# Mutating a nanobody against a predicted DNA modification methylase

The target is a predicted DNA modification methylase from Gammaproteobacteria.

Target sequence: MPPYADLEVYSNNPNDLSNMDYDNFKKAYFEIIKKSCDMLKDNRFACFVVGEVRDKKGNYYNFVGDTIQAFLEAGLSYYNEMILVNVCGTMPMRAATPFKGSRKIGKVHQNVLVFVKGNPKIAAEYCGDVDVYIPNEDN

Starting nanobody, numbered sequentially: DVQLQASGGGSVQAGGSLRLSCVASQNLSILMILGWYRQVPGSQRERVALIFGGVTIYAGSVEGRFTISRDNAKNSIYLQMNNLKPEDSAVYYCRAMSPQSYWGQGTQVTVSS

A model of the two together, with the target as the first chain:
Amino acid sequence: MPPYADLEVYSNNPNDLSNMDYDNFKKAYFEIIKKSCDMLKDNRFACFVVGEVRDKKGNYYNFVGDTIQAFLEAGLSYYNEMILVNVCGTMPMRAATPFKGSRKIGKVHQNVLVFVKGNPKIAAEYCGDVDVYIPNEDN
Amino acid sequence: DVQLQASGGGSVQAGGSLRLSCVASQNLSILMILGWYRQVPGSQRERVALIFGGVTIYAGSVEGRFTISRDNAKNSIYLQMNNLKPEDSAVYYCRAMSPQSYWGQGTQVTVSS
Repeated sequence: MPPYADLEVYSNNPNDLSNMDYDNFKKAYFEIIKKSCDMLKDNRFACFVVGEVRDKKGNYYNFVGDTIQAFLEAGLSYYNEMILVNVCGTMPMRAATPFKGSRKIGKVHQNVLVFVKGNPKIAAEYCGDVDVYIPNEDN
Repeated sequence: DVQLQASGGGSVQAGGSLRLSCVASQNLSILMILGWYRQVPGSQRERVALIFGGVTIYAGSVEGRFTISRDNAKNSIYLQMNNLKPEDSAVYYCRAMSPQSYWGQGTQVTVSS
């Protein structure tokens, strides 16, 4: 008697159902981002902090990439990216088992995505002046 | 995992109102897209309303009659349904997405003419 025979008869692939849920989410996500970007004034930056998310199989959804695509389709330009690095804490002690077992790397960062609506030089003028400090390295 | 429990369904005459509630087992992140869906037997689930931050989206058939809202202090999502019509009869499901989806078990709404 095969296990899950009734499940397989009514569902061709449980993993396909998971992918269908993400595709449904993506459609909603793109709609919301489009509406949000339409409300943004011209010649402004949009800053969006996202991190990758794994599906039930352990693969990344490519959520960061889909976020970038949503802003591009909304008519903004991809202007900068930054990596926000969190304090590791106990991550080194907890990271070894996942890496050894499945080659998953402990995630201690988020992606900061910066987009511009319109002219980036004009958008920068609305941000005001900045002081730049370049720390010494090795000398 | 987030567990969602929907309530507030019932029977009402056409033109009436109902308010659906959905309570989450843990804090709903401000980064989650929250929503209500509905399903008539033999059909696929359809999106009714979404909320993310200050942005709301409604299906055309319910716009102006339904209002989605959230209460972060109560960990809850609401759907105020006014001027109900027989075609609004369905099982209503709440959903939280980040992008992993969490679904409530549904609550039956029946609108009689």

All structures and binding effects described here come from computation rather than experiment.

## Trial 1

The binder mutations L50T, F52I and P99G are together predicted to be strongly damaging. In the parent, CDR2 residues L50 and F52 rest on target helix residue I32, while P99 in CDR3 nestles among target Y22, F25, V53, Y61 and F63. The variant cannot be placed reliably, perhaps because smaller side chains cover less of this hydrophobic surface. The parent stays.

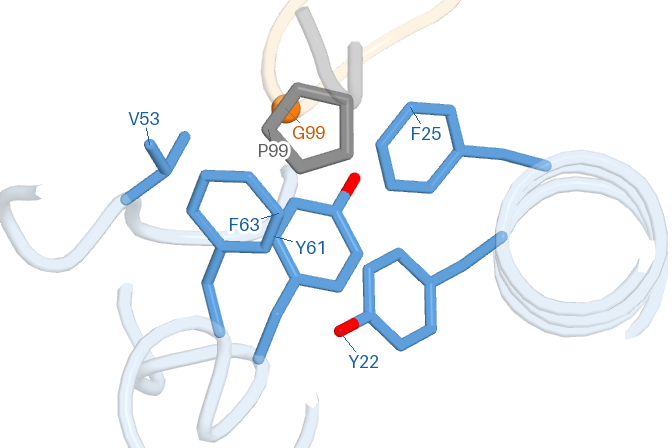
P99G, overlaid on the parent's pose near Y22, F25 and Y61, with the old side chain gray, the new one orange and target residues blue. Throughout, dashed lines are the polar contacts of just the one model drawn; a bond that most other predictions lack is treated as absent in the text.

## Trial 2

Combining T56V, I57V, S98A and S101K is computed to be highly unfavorable. The parent's T56 makes a backbone hydrogen bond to target K35, and I57 lies against target E31 and I32; both serines are peripheral. Shortening I57 could weaken the packing, but no dependable pose emerges to confirm this.

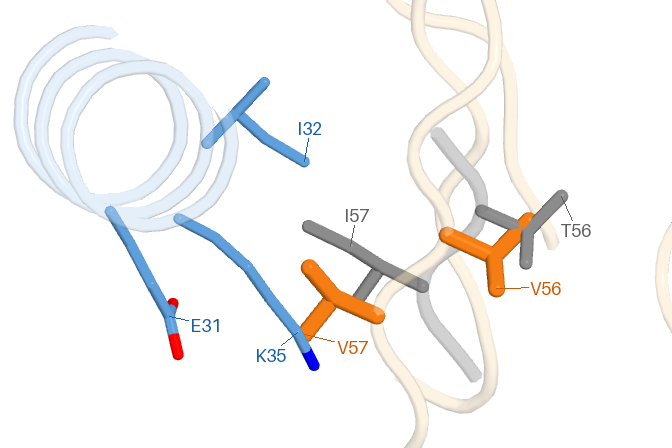
I57V and T56V beside target E31, I32 and K35.

## Trial 3

I57K, S98V and P99F are predicted to be severely damaging as a set. Lysine brings charge next to target I32, and phenylalanine needs more room than proline among the target's aromatic rings. Either might matter, although the variant's placement is too uncertain to tell.

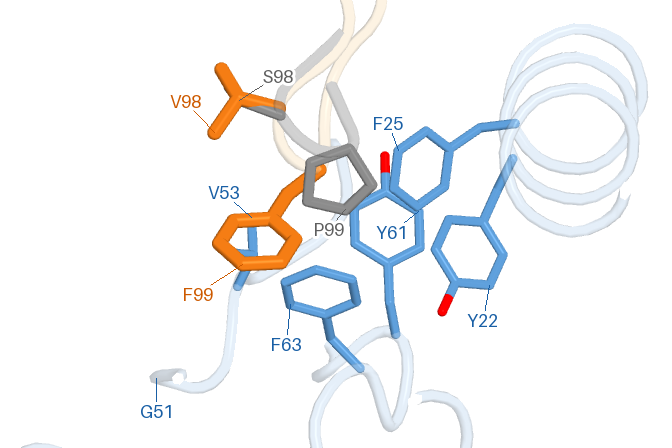
P99F and S98V, overlaid on the parent's pose near target Y22, F25, V53 and F63.

## Trial 4

With L50F, T56S and S101N, the computed effect is unfavorable. Phenylalanine may crowd target A28 and I32, which L50 contacts in the parent. The other mutations keep small polar side chains. Again the pose is unresolved, and the starting design remains the parent.

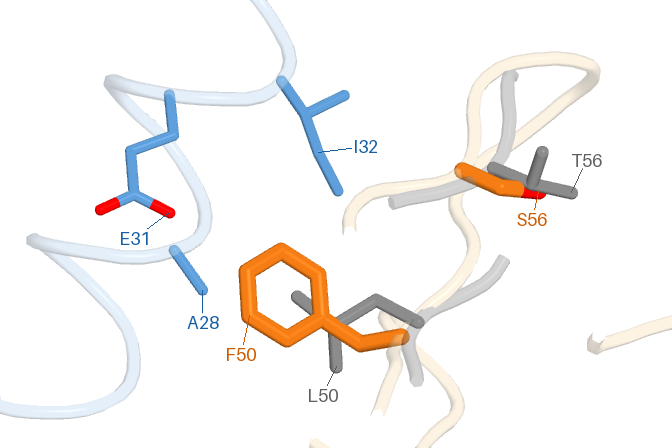
L50F and T56S, with target A28, E31 and I32.

## Trial 5

The combination of I33T, L50V, T56N and Q100E is predicted to be very damaging. In the parent, CDR1 residue I33 sits on target F25, Y29 and I32. A polar threonine there and a shorter valine at 50 plausibly cover this helix less well, though no reliable pose is available.

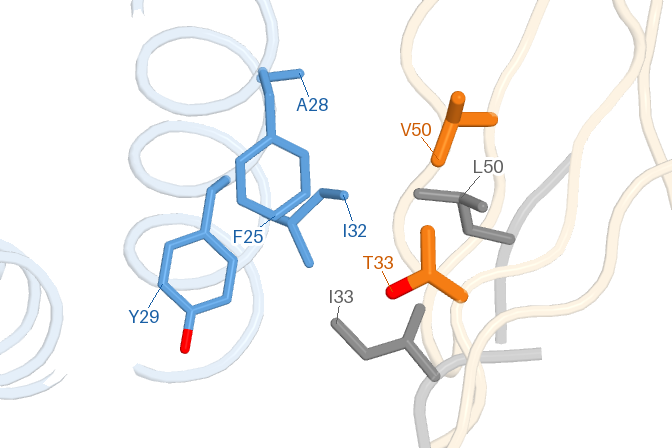
Binder I33T and L50V facing target F25, A28, Y29 and I32.

## Trial 6

L50F, T56L and P99H together are computed to be strongly unfavorable. Histidine puts a polar ring where proline meets the target's aromatic cluster, and phenylalanine again adds bulk near target A28. Without a trustworthy pose, the cause remains open.

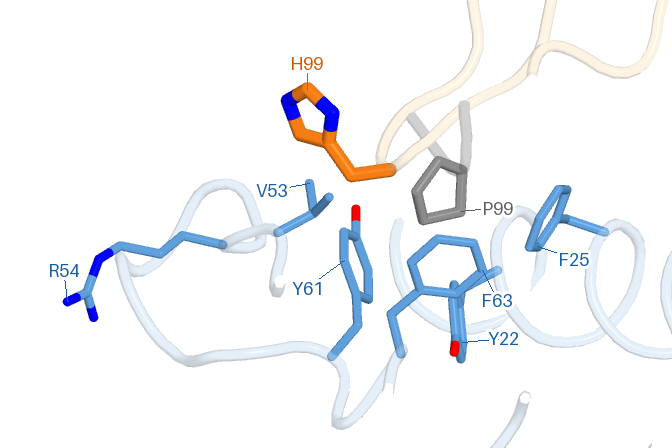
P99H, overlaid on the parent's pose near target Y22, F25, Y61 and F63.

## Trial 7

F52M alone is predicted to be advantageous. Where phenylalanine packs against target I32, methionine also reaches target Y29. The binder shifts, bringing its L31 onto target strand residue F48 and its V55 onto target I32. A flexible, unbranched side chain probably fits this spot better than a rigid ring. This variant becomes the parent.

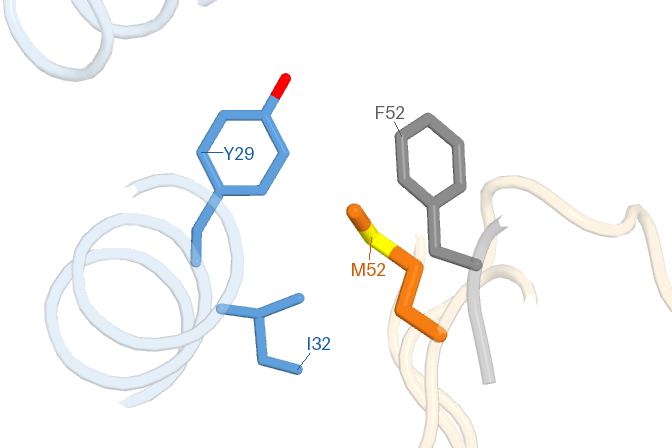
F52M beside target Y29 and I32.

## Trial 8

Adding L31I, I33L, P99W and Y102W is computed to be highly unfavorable. The binder adopts a different pose, in which I31 loses target F48 and L33 loses target A28 and Y29. W99 leaves the aromatic cluster and only grazes the target, suggesting that tryptophan is too large for proline's site. Position 102 makes no lasting contact either way.

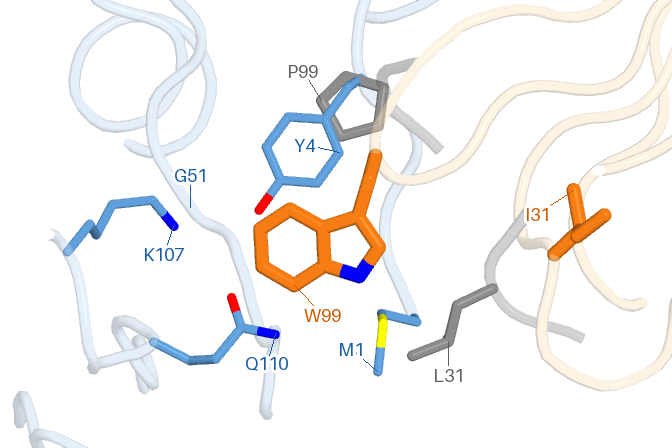
P99W and L31I, with the parent overlaid on the new pose, and target Y4, G51, K107 and Q110.

## Trial 9

T56I, R95K and Q100E are jointly predicted to be damaging. I56 keeps the backbone hydrogen bond to target K35, and E100 gains a salt bridge to target K56. K95, however, loses arginine's salt bridge to target D21 and hydrogen bond to target N24. The pose shifts too, so the cost cannot be assigned to one mutation. The parent is kept.

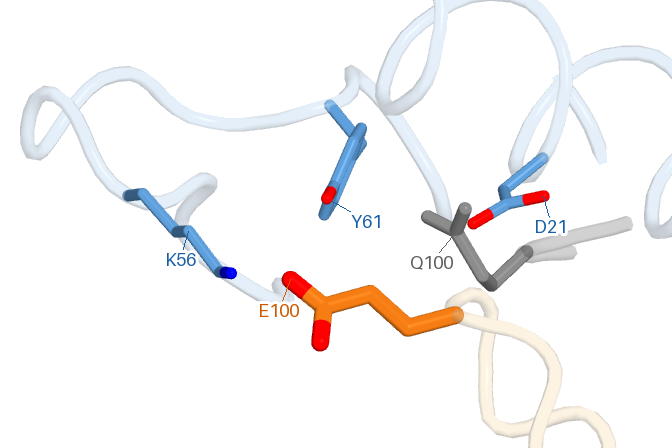
Q100E, with target D21, K56 and Y61.

## Trial 10

The computed effect of M32Y, T56D, R95N and Y102V is favorable. D56 retains the backbone hydrogen bond to target K35 and adds a salt bridge with it. N95 gives up target D21 and N24, so those contacts appear dispensable. Positions 32 and 102 have no persistent contact before or after, and binder V55 slips off target S36. The charge pair may contribute, but it is not isolated. All four mutations carry forward.

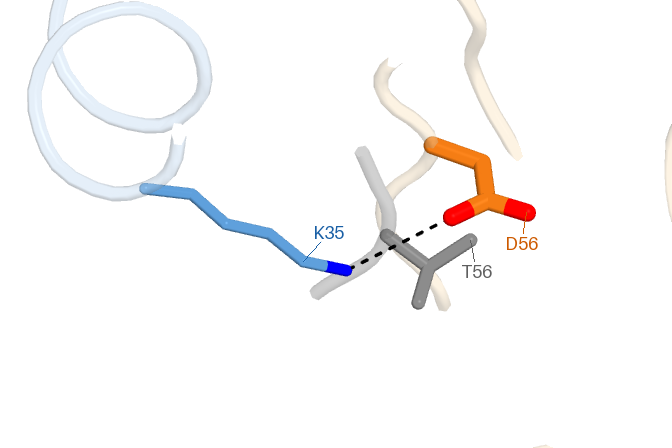
T56D beside target K35.

## Trial 11

L31F, D56M and P99L are predicted to be damaging in combination. M56 loses both interactions with target K35, a plausible cause. F31 no longer reaches target F48, although binder Y32 moves onto target F25 and F63. L99 keeps proline's partners and adds F63, so lost packing at 99 is an unlikely explanation.

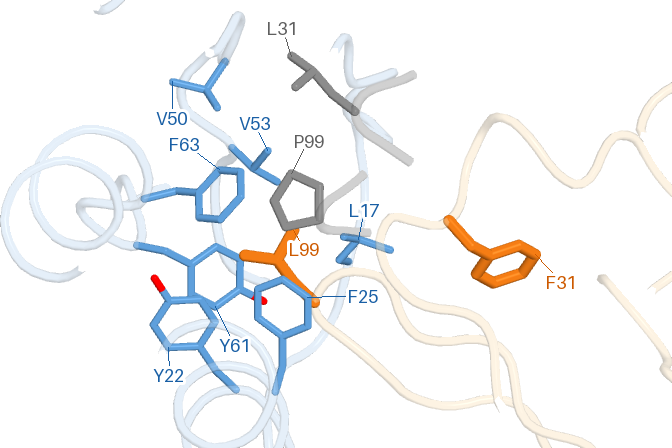
P99L and L31F, with target Y22, F25, V50, V53 and F63.

## Trial 12

Together, I33L, L50Y and I57F are computed to be very unfavorable. Y50 gains packing on target A28 and I32 and a hydrogen bond to target E31. Yet L33 loses target Y29 and I32, and F57 also loses I32. The isoleucines may match this helix in a way that new contacts nearby cannot replace.

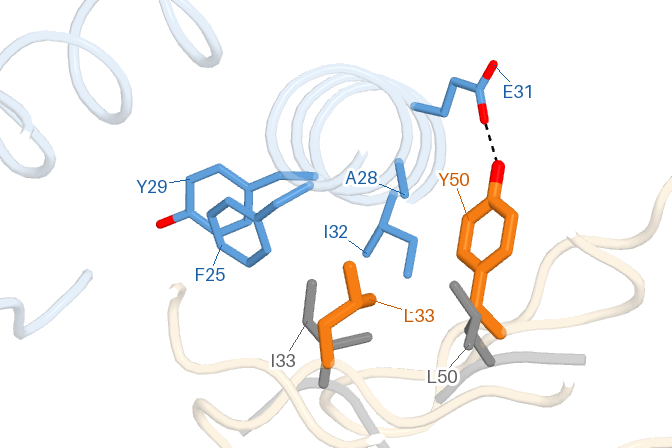
Binder I33L and L50Y against target F25, A28, Y29, E31 and I32.

## Trial 13

The single reversion N95R is predicted to be damaging. Arginine restores the salt bridge to target D21, where asparagine has no stable contact, and the pose shifts. The contacts do not explain the loss; the cost of desolvating and ordering a long charged side chain is one possibility. N95 stays.

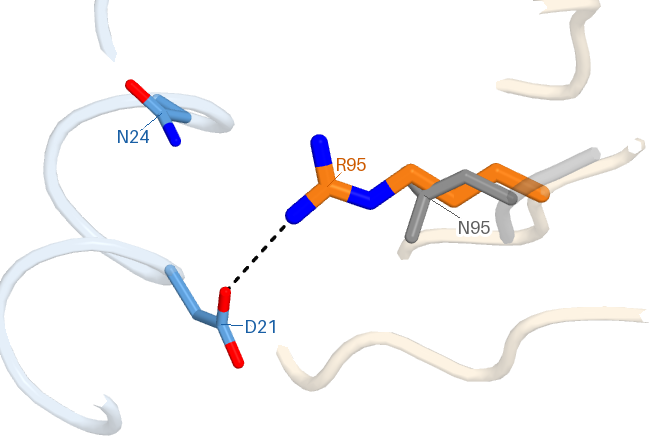
N95R near target D21 and N24.

## Trial 14

Introducing L31F, M52F and Q100L is computed to be strongly unfavorable. F52 keeps target Y29 and I32 and adds F48, which F31 leaves. L100 still meets target Y61 but cannot make glutamine's hydrogen bond to the target R54 backbone. Binder Y32 gains packing, while D56 loses its salt bridge. Trial 7 makes the ring at 52 a reasonable suspect.

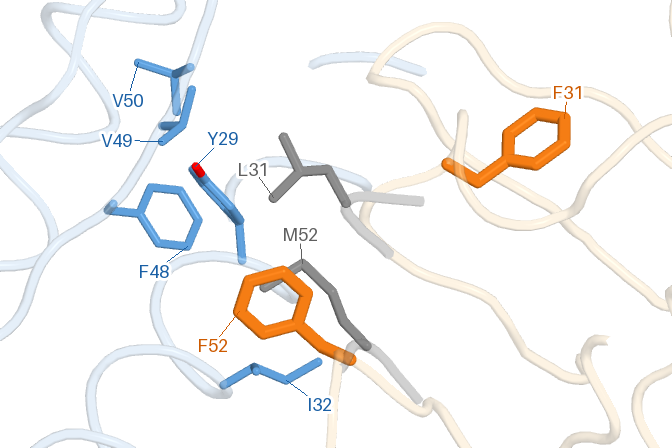
M52F and L31F, with target Y29, I32, F48, V49 and V50.

## Trial 15

L31F, D56T and Q100L are predicted to be advantageous together. L100 trades glutamine's contacts with target R54 and Y61 for packing on target D21 and Y22. F31 leaves target F48, but binder Y32 settles onto target F25, F48 and V50. T56 holds the backbone hydrogen bond to target K35 without the salt bridge, and P99 loses target Y61.

The new hydrophobic packing probably outweighs these losses. Since trial 14 shares L31F and Q100L, their value appears to depend on positions 52 and 56. This variant becomes the parent.

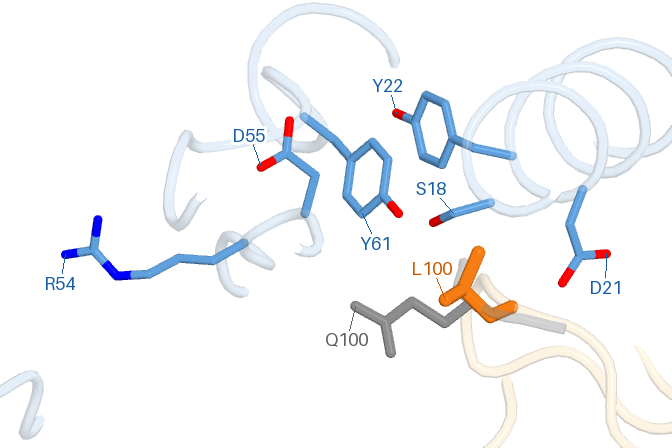
Q100L among target D21, Y22, R54 and Y61.

## Trial 16

With L28I, I51L and N95R, the computed effect is highly unfavorable. Position 28 remains out of steady contact, and 51 only brushes target I32. R95 engages target D21 and N24, but the binder shifts: F31 meets target F48 and V49, while Y32 loses target F25, F48 and V50. Losing the tyrosine's packing may be the main cost.

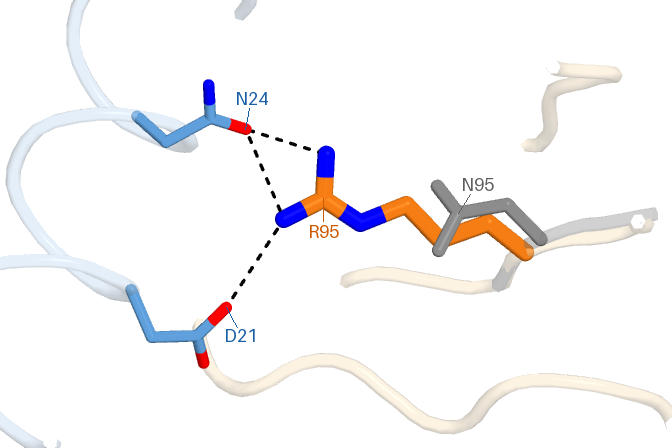
N95R with target D21 and N24.

## What the target wants from a binder

The best design is that of trial 15, predicted to be far more favorable than the start and modelled with a confident interface. It carries L31F, M32Y, F52M, R95N, Q100L and Y102V.

Final sequence: DVQLQASGGGSVQAGGSLRLSCVASQNLSIFYILGWYRQVPGSQRERVALIMGGVTIYAGSVEGRFTISRDNAKNSIYLQMNNLKPEDSAVYYCNAMSPLSVWGQGTQVTVSS

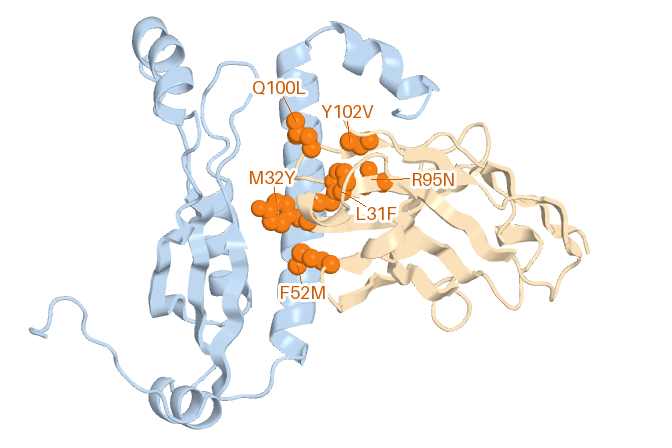
The final complex, with the target pale blue, the binder pale orange and side chains that differ from the start as orange spheres.

The predictions favor close hydrophobic coverage of the target surface from F25 to I32 and the neighboring strand. Flexible methionine at binder position 52, the best-supported choice, reaches target Y29, I32, I33 and F48. Aromatic Y32 of the binder covers target F25, F48, V50 and F63, while its aliphatic I33, V55 and I57 line the helix. In CDR3, M97, compact P99 and nonpolar L100 gather around target Y22 and F25.

Polar contacts frame this core: binder R47 pairs with target E31, and S101 hydrogen bonds to target D21. Position 56 bonds through its backbone to target K35, with threonine or aspartate both appearing in favored designs.

The predictions disfavor phenylalanine at 52 and arginine at 95, each tested alone. Every variant replacing binder I33, L50, I57 or P99 also fares worse, though always alongside other mutations. An added salt bridge is not enough to improve predicted binding, and designs that preserve the hydrophobic fit are the better prospect.